# Fitting a minibinder to a Pseudomonas fimbrial protein

The target, a type 1 fimbrial protein from Pseudomonas: MKRILALCTLGLACSSAMANTGVINFEGTVTDGGTCPISIVNPGGSPLPMINFGDFQAKDYASAGLQTAKKRFVLSIDPATCASMPSDTTVTFNANYPDPSGKLYGLQTGVGYSEGFAIAIYDASGAQLDPGTPSASYTLDPAKPTEMNFNTNLHTTKKVTEGTIASSVSFTVAIP

The starting 63-residue minibinder: QAARNAQQQYKIFFFARVDQKDYFKENGVSEEEMEEMERRMEENERELEERARRYMEEQRRRQ

Modelled complex:
Amino acid sequence: MKRILALCTLGLACSSAMANTGVINFEGTVTDGGTCPISIVNPGGSPLPMINFGDFQAKDYASAGLQTAKKRFVLSIDPATCASMPSDTTVTFNANYPDPSGKLYGLQTGVGYSEGFAIAIYDASGAQLDPGTPSASYTLDPAKPTEMNFNTNLHTTKKVTEGTIASSVSFTVAIP
Amino acid sequence: QAARNAQQQYKIFFFARVDQKDYFKENGVSEEEMEEMERRMEENERELEERARRYMEEQRRRQ
Repeated sequence: MKRILALCTLGLACSSAMANTGVINFEGTVTDGGTCPISIVNPGGSPLPMINFGDFQAKDYASAGLQTAKKRFVLSIDPATCASMPSDTTVTFNANYPDPSGKLYGLQTGVGYSEGFAIAIYDASGAQLDPGTPSASYTLDPAKPTEMNFNTNLHTTKKVTEGTIASSVSFTVAIP
Repeated sequence: QAARNAQQQYKIFFFARVDQKDYFKENGVSEEEMEEMERRMEENERELEERARRYMEEQRRRQ
């Protein structure tokens, strides 16, 4: 009887998928055809609310020039929800926490936060994407959702210290 | 035609933990100190999740 209420609590956590629309600014957009929502998803379409690289030991990342294993993420665009979808597009990422190299995406700093890592992002061609540099072109399918594949990992820029890694990266998709 | 000059902007969140637990045990850091460090990292994770959730809700209300 009351055991079903626990499923409702789990369902609230699952409903965070609606919070993952990725659409951040429609107030300046002038279209009667709506918007072009971009979904951030795992391969195969399940919602990806946050990329978690997992747990690391600082002793394993004691110098600059090291990298973690890559994780894949997908930006999905659906022709059914995008009235002005182009035949191809590019994606541009921008750092919310700048890294001095201009090639990586920095991390939140402060008490309890790790230092020594920065985020790298790669497009489907395998090219590493500097902040502000458009990706290689993705061909968009006019009949079904397109999964635009990306990879990401952490690069060391110096000896890594214990703590939390937290960051965000902004992106735009080139929609006319 | 503001839409032609504006790009829709999105945000994606990243998380990880970096630990020195084995090193600390070998160098005499107490179990209690290590547990406190772990609690702090869990707190930071929950704070980021809440920030990400509020961000997505805020964006939905503006749609």

The binder lays a strand, Tyr10 to Asp19, between target segments Ile51 to Ala58 and Gly163 to Phe171. Backbone hydrogen bonds join it to both sides of this largely hydrophobic groove, while a long binder helix rests alongside.

All structures and outcomes here are computed, and none has been confirmed by experiment. Each variant is built on the incumbent, the best design so far, and compared with it. Residues belong to the binder unless marked as the target's.

## The strand and its groove

Val18 nestles among target Ala58, Phe117, Val160 and Ile165, Gln59 meets target Ile24, and Asp22 has no lasting partner. Judge p.Val18Leu + p.Asp22Ile + p.Gln59Ile: does binding drop?

Result: Yes, predicted binding drops sharply, and the binder cannot be placed reliably. Leucine may crowd the valine's pocket, though the other substitutions could contribute.

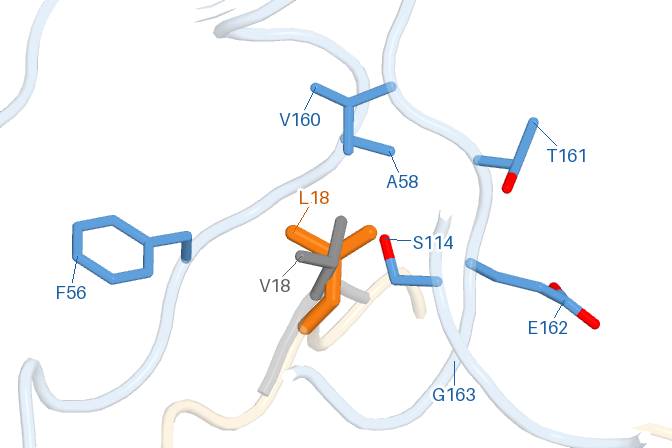
Binder p.Val18Leu near target Ala58 and Val160, with the old side chain gray, the new one orange and target residues blue. These views use one predicted model apiece and draw its polar contacts as dashes; the text follows the consensus of the predictions, so the two can differ.

Ala16 faces target Phe53, Phe56 and Ile165, Gln8 grazes the target around Cys36, and Ala3 is free. Is p.Ala3Thr + p.Gln8Ile + p.Ala16Met a stronger binder?

Result: No, it is predicted to be weaker, with an uncertain placement. Methionine's bulk is a plausible cause.

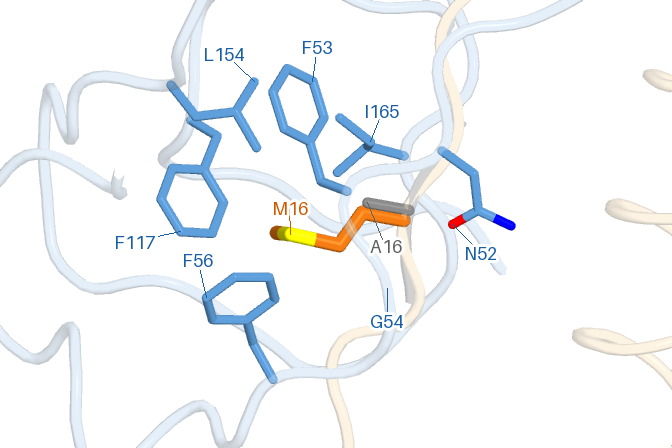
Binder p.Ala16Met near target Phe53, Phe56 and Ile165.

Lys11 rests on target Ser168. If you changed it along with groove-facing Ala16 and helical Gln59, in p.Lys11His + p.Ala16Ser + p.Gln59Phe, what would you anticipate?

Result: A large predicted decline, without a dependable bound structure. Serine's hydroxyl may be poorly satisfied among nonpolar neighbors, but its effect is not isolated.

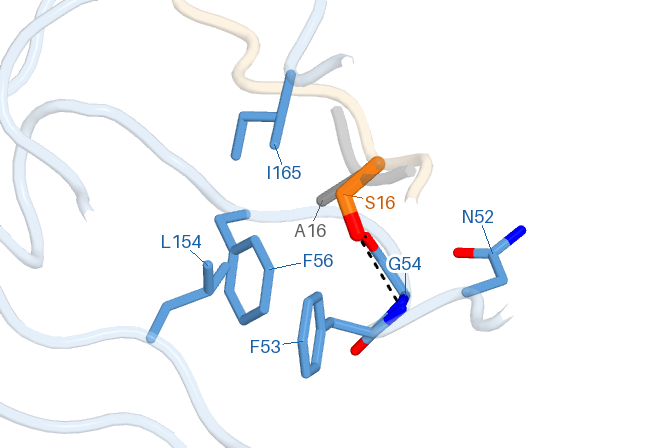
Binder p.Ala16Ser near target Phe53, Phe56 and Ile165.

Now judge p.Lys11Arg alone, which keeps a positive charge beside target Ser168: does binding drop?

Result: No, it holds steady in the prediction, and the substitution is not kept. Arginine only skims target Ser168 and its neighbors, suggesting that lysine's packing matters little.

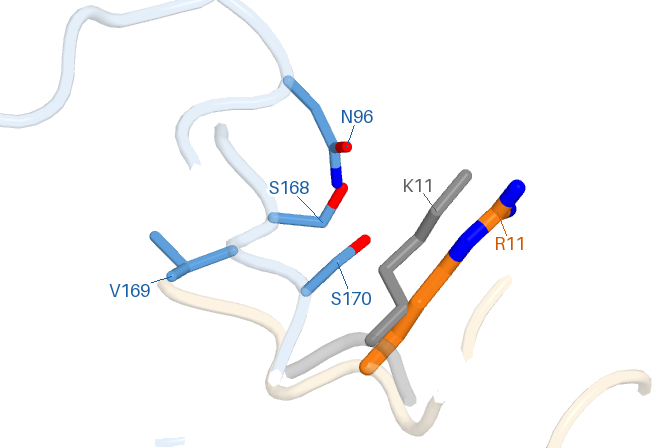
Binder p.Lys11Arg near target Asn96 and Ser168.

Phe13 covers target Met50 and shares target Ser168 with Lys11, while Gln63 hangs free. Is p.Lys11Asp + p.Phe13Arg + p.Gln63Arg stronger?

Result: No, modelled binding is weaker and the placement unclear. Losing the aromatic ring or reversing the charge at position 11 could be responsible.

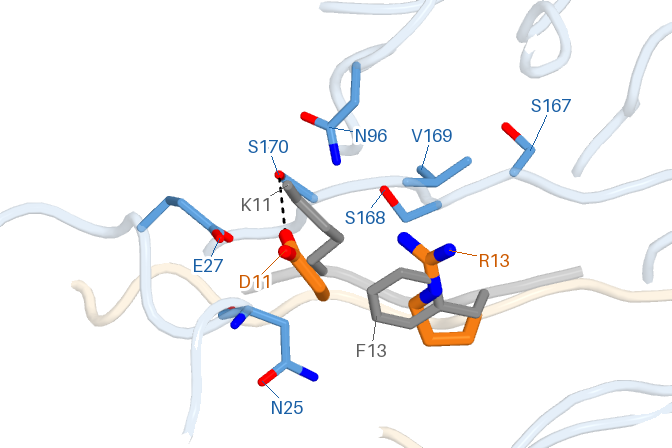
Binder p.Lys11Asp + p.Phe13Arg near target Glu27, Asn96 and Ser168.

Phe15 touches target Met50 and Thr164, and its backbone pairs with target Ile51 and Phe53. What would you expect from p.Lys11Tyr + p.Phe15Pro + p.Gln59Leu, which also replaces the partners of target Ser168 and Ile24?

Result: A steep computed decline, with no trustworthy pose. Proline lacks an amide hydrogen and probably interrupts strand pairing.

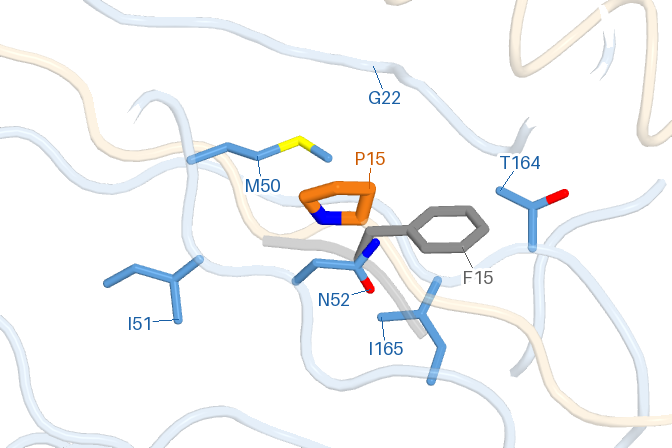
Binder p.Phe15Pro near target Met50, Ile51 and Asn52.

Ile12 reaches target Ile40, Ile51, Phe73, Val169 and Phe171. Tyr55 brushes target Ile24, and Arg60 has no regular contact. Does binding drop with p.Ile12Val + p.Tyr55Phe + p.Arg60Ile?

Result: Yes, predicted binding drops, and the pose becomes doubtful. Valine may underfill this hydrophobic pocket, though the helix changes cannot be excluded.

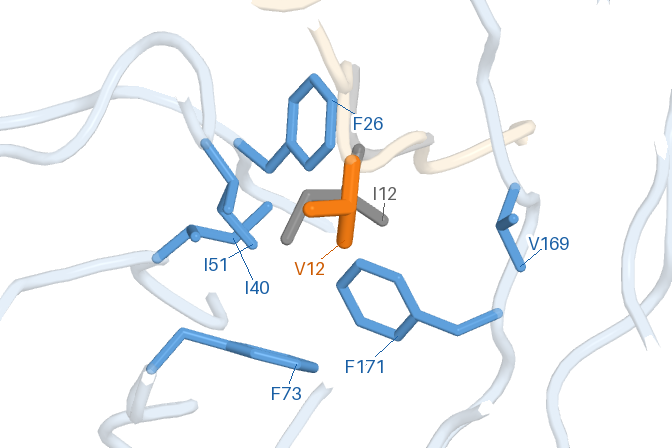
Binder p.Ile12Val near target Ile40, Phe73 and Phe171.

## The pockets around Ala16 and Val18

Return to Ala16, whose methyl group meets target Phe53, Phe56 and Ile165. Is p.Ala16Met alone a stronger binder?

Result: No, it is predicted to be far weaker, with no convincing placement. The space probably fits only a small side chain. The contacts do not explain why the earlier combination containing it suffers less.

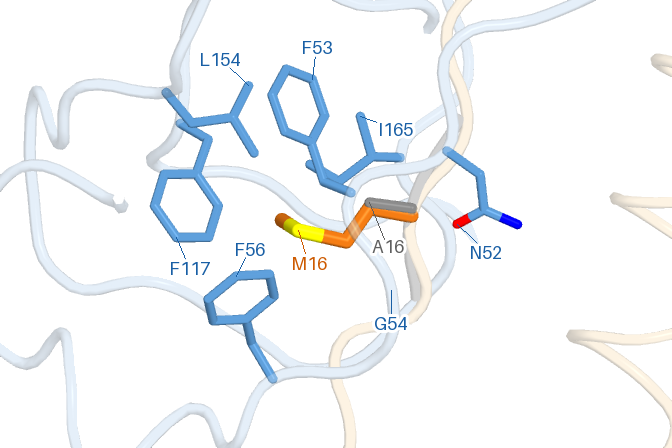
Binder p.Ala16Met near target Phe56, Phe117 and Leu154.

If you tried p.Val18Phe, where valine sits against target Phe117, Val160 and Ile165, what would you anticipate?

Result: A large decline in predicted binding, with an unreliable pose. Both residues are hydrophobic, so size or shape is the likely problem.

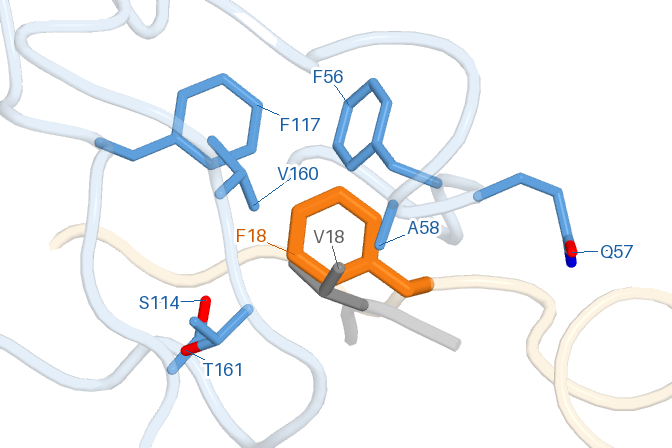
Binder p.Val18Phe, overlaid on the incumbent's pose, near target Phe56, Phe117 and Val160.

On the helix, Asn44 hydrogen-bonds to target Gly112 and Thr164, and Glu49 touches target Met50. Judge p.Val18His + p.Asn44Tyr + p.Glu49Leu, which also replaces the enclosed valine: does binding drop?

Result: Yes, computed binding falls steeply, leaving the pose unresolved. Histidine is another larger residue at position 18, although losing asparagine's hydrogen bonds could also hurt.

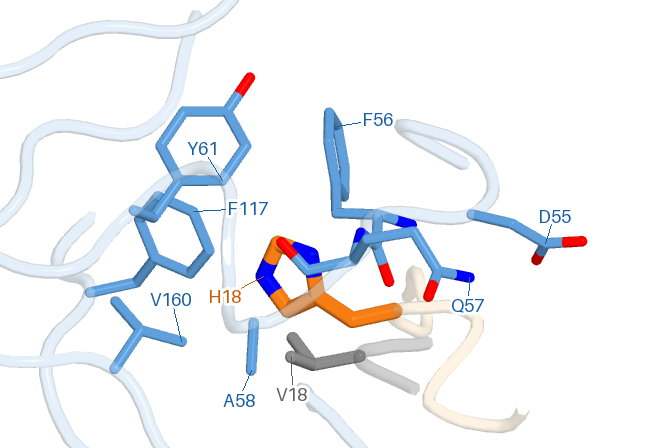
Binder p.Val18His, overlaid on the incumbent's pose, near target Phe56, Tyr61 and Phe117.

## The loops flanking the strand

Gln9 touches target Thr172, Asp19 pairs with the backbone of target Phe56 and Ala58, and Gln20 leans on target Ala58 and Glu162. Is p.Gln9Glu + p.Asp19Ser + p.Gln20Gly stronger?

Result: No, it is predicted to bind about as well, so the starting design remains the incumbent. In a shifted pose, Glu9 and Ser19 preserve the old contacts while Gly20 lets go. Backbone pairing at position 19 apparently does not require aspartate.

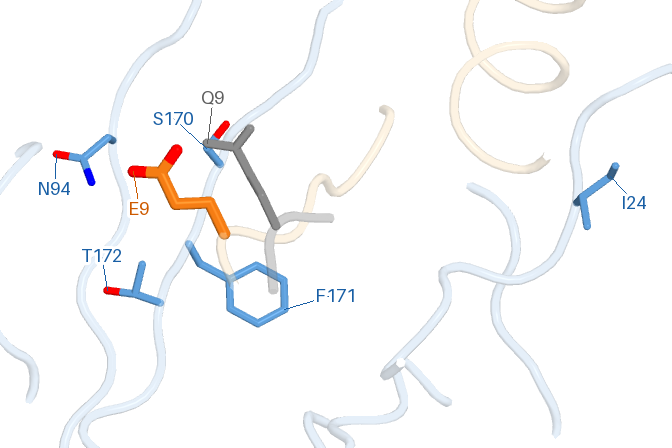
Binder p.Gln9Glu near target Ser170 and Thr172.

What would you expect from p.Gln20Asn, which shortens the amide side chain beside target Ala58 and Glu162?

Result: A large predicted improvement, making this the incumbent. Asn20 keeps both partners as the pose shifts, while Ile12 loses target Val169 and Glu49 loses target Met50. Asparagine may suit the turn leaving the strand, but the contacts do not explain the gain.

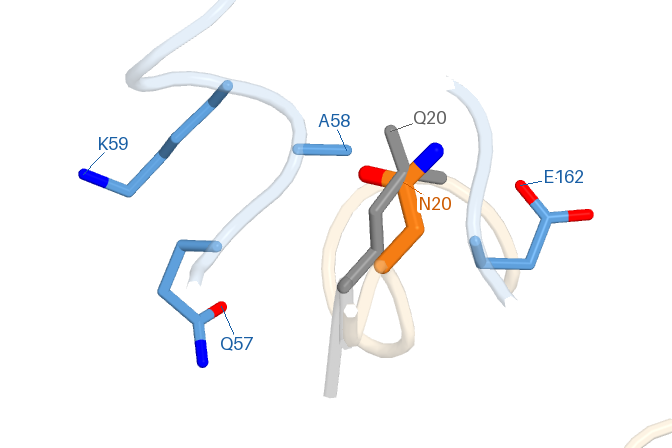
Binder p.Gln20Asn near target Ala58, Lys59 and Glu162.

Gln8 now grazes the target around Asp32, Arg40 touches target Val111, and Met41 meets target Gly163 and Thr164. Does binding drop with p.Gln8Ser + p.Arg40Lys + p.Met41Gly?

Result: Yes, modelled binding drops. The binder shifts, Ser8 hydrogen-bonds to the backbone of target Thr29, and Asp22 forms a salt bridge with target Lys59. However, positions 40 and 41 disengage and Asn44 loses packing, perhaps because glycine loosens the helix.

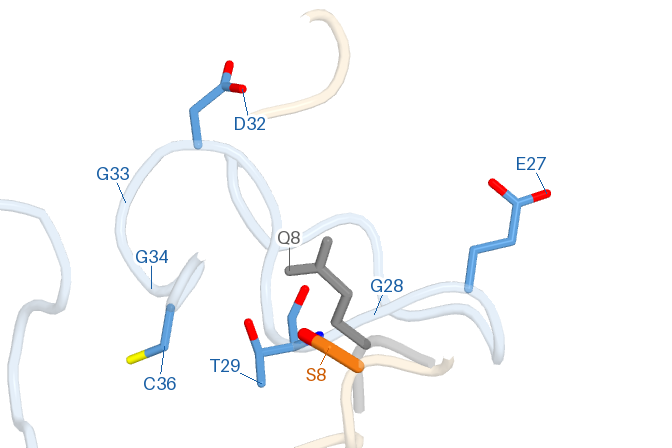
Binder p.Gln8Ser near target Thr29 and Asp32.

## The strand and the neighboring helix

Phe15 now contacts target Met50, Asn52 and Thr164. Lys11 skims the target around Ser168, and Glu47 brushes target Tyr113. Is p.Lys11Arg + p.Phe15Leu + p.Glu47Arg stronger?

Result: Yes, it is predicted to be stronger, and all three substitutions carry forward. Leu15 keeps the backbone pairing and target Met50 and Asn52, Arg11 and Arg47 touch only lightly, and Arg17 regains packing against target Asp55. Leucine may fit more comfortably, but no single substitution can take the credit.

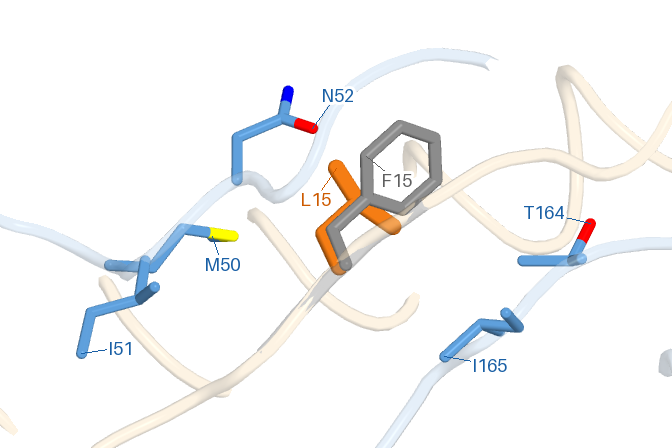
Binder p.Phe15Leu near target Met50, Asn52 and Thr164.

If you tried p.Leu15His at that contact with target Met50 and Asn52, what would you anticipate?

Result: A predicted decline. In a shifted pose, histidine keeps the backbone pairing and target Met50 but loses target Asn52. A nonpolar side chain seems better suited here.

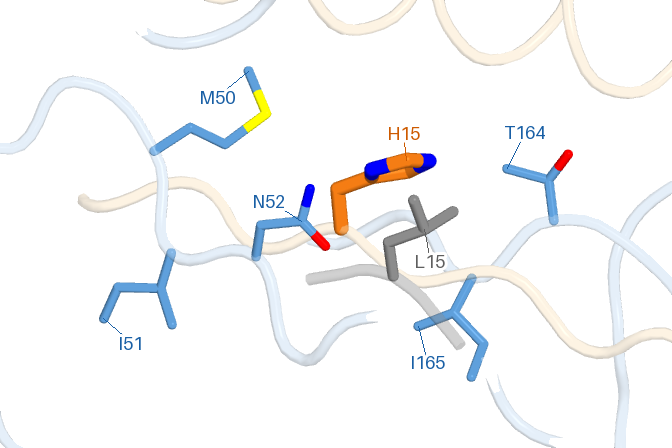
Binder p.Leu15His near target Met50 and Asn52.

Tyr10 lies against target Ile38 and Phe171 and hydrogen-bonds to the backbone of target Cys36. Asp19 now also bonds to target Gln57, while Arg4 is free. Judge p.Arg4Ala + p.Tyr10Pro + p.Asp19Asn: does binding drop?

Result: Yes, computed binding drops and the pose moves. Pro10 keeps target Phe171 and meets target Thr29 and Val30, but the links to target Cys36, Ile38 and Gln57 disappear, plausibly explaining the loss.

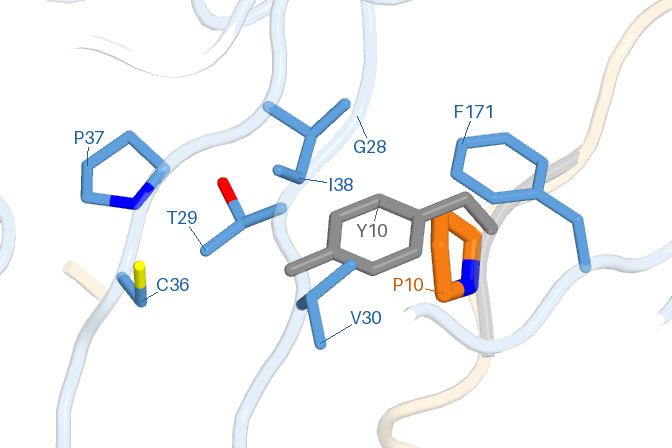
Binder p.Tyr10Pro near target Cys36, Ile38 and Phe171.

Arg17 lies against target Asp55, Leu48 covers target Met50 and Ala166, and Ala6 has no stable partner. Is p.Ala6Ser + p.Arg17Lys + p.Leu48Glu stronger?

Result: No, it is expected to be weaker. Lys17 and Glu48 retain those contacts and Ser6 grazes target Thr31, but Asn44 loses a hydrogen bond to target Tyr113. Placing glutamate's charge on a nonpolar patch may be costly.

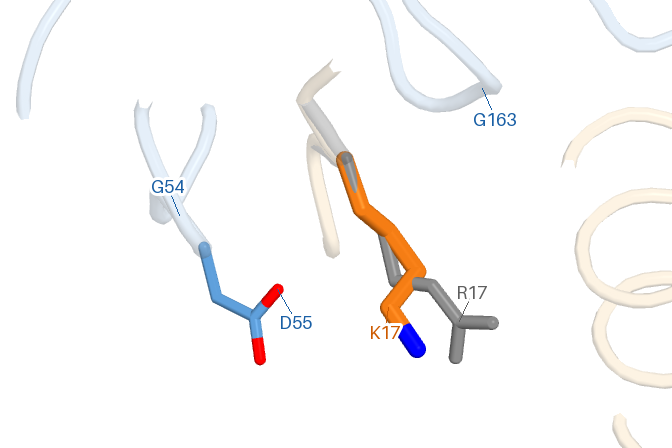
Binder p.Arg17Lys near target Gly54 and Asp55.

Leu15 touches target Met50 and Asn52, Ala16 faces target Phe53 and Phe56, and Arg47 brushes target Tyr113. What would you expect from p.Leu15Gln + p.Ala16Thr + p.Arg47Phe?

Result: A large predicted decline, with no reliable placement. Threonine may crowd the alanine's pocket, and glutamine's polarity could add to the cost.

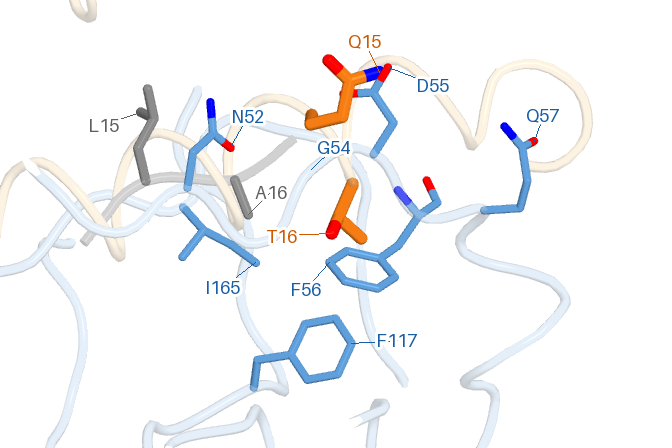
Binder p.Leu15Gln + p.Ala16Thr, overlaid on the incumbent's pose, near target Asn52, Phe56 and Ile165.

## The whole interface

The best design carries p.Lys11Arg + p.Phe15Leu + p.Gln20Asn + p.Glu47Arg. Its interface is confidently modelled, and it is predicted to bind far better than the start.

Its sequence: QAARNAQQQYRIFFLARVDNKDYFKENGVSEEEMEEMERRMEENERRLEERARRYMEEQRRRQ

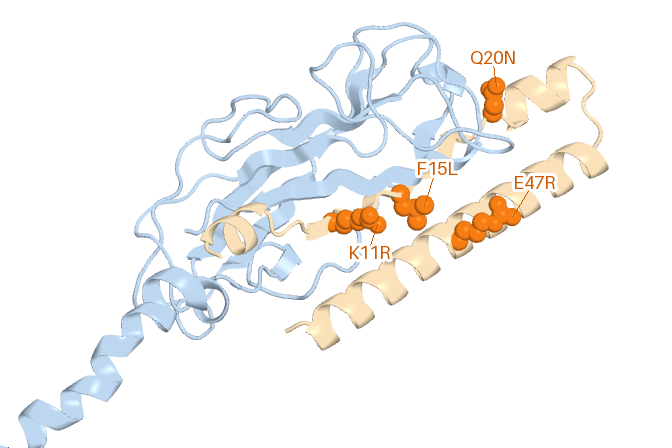
The final complex, with the target pale blue, the binder pale orange and side chains that differ from the start as orange spheres.

The predictions favor an unbroken strand paired with both sides of the groove. The clearest preferences, each supported by a lone substitution, are tiny alanine at 16, compact valine at 18, asparagine at 20, and nonpolar leucine over histidine at 15.

Combined variants more tentatively support Tyr10, Ile12 and Phe13 on the strand, backed by Met41, hydrogen-bonding Asn44 and nonpolar Leu48 on the helix. Phe14 sits deep among hydrophobic target residues but remains untested. The predictions argue against extra bulk at 16 or 18 and, less directly, against proline in the strand, glycine in the contacting helix, and charge on the target's nonpolar patches.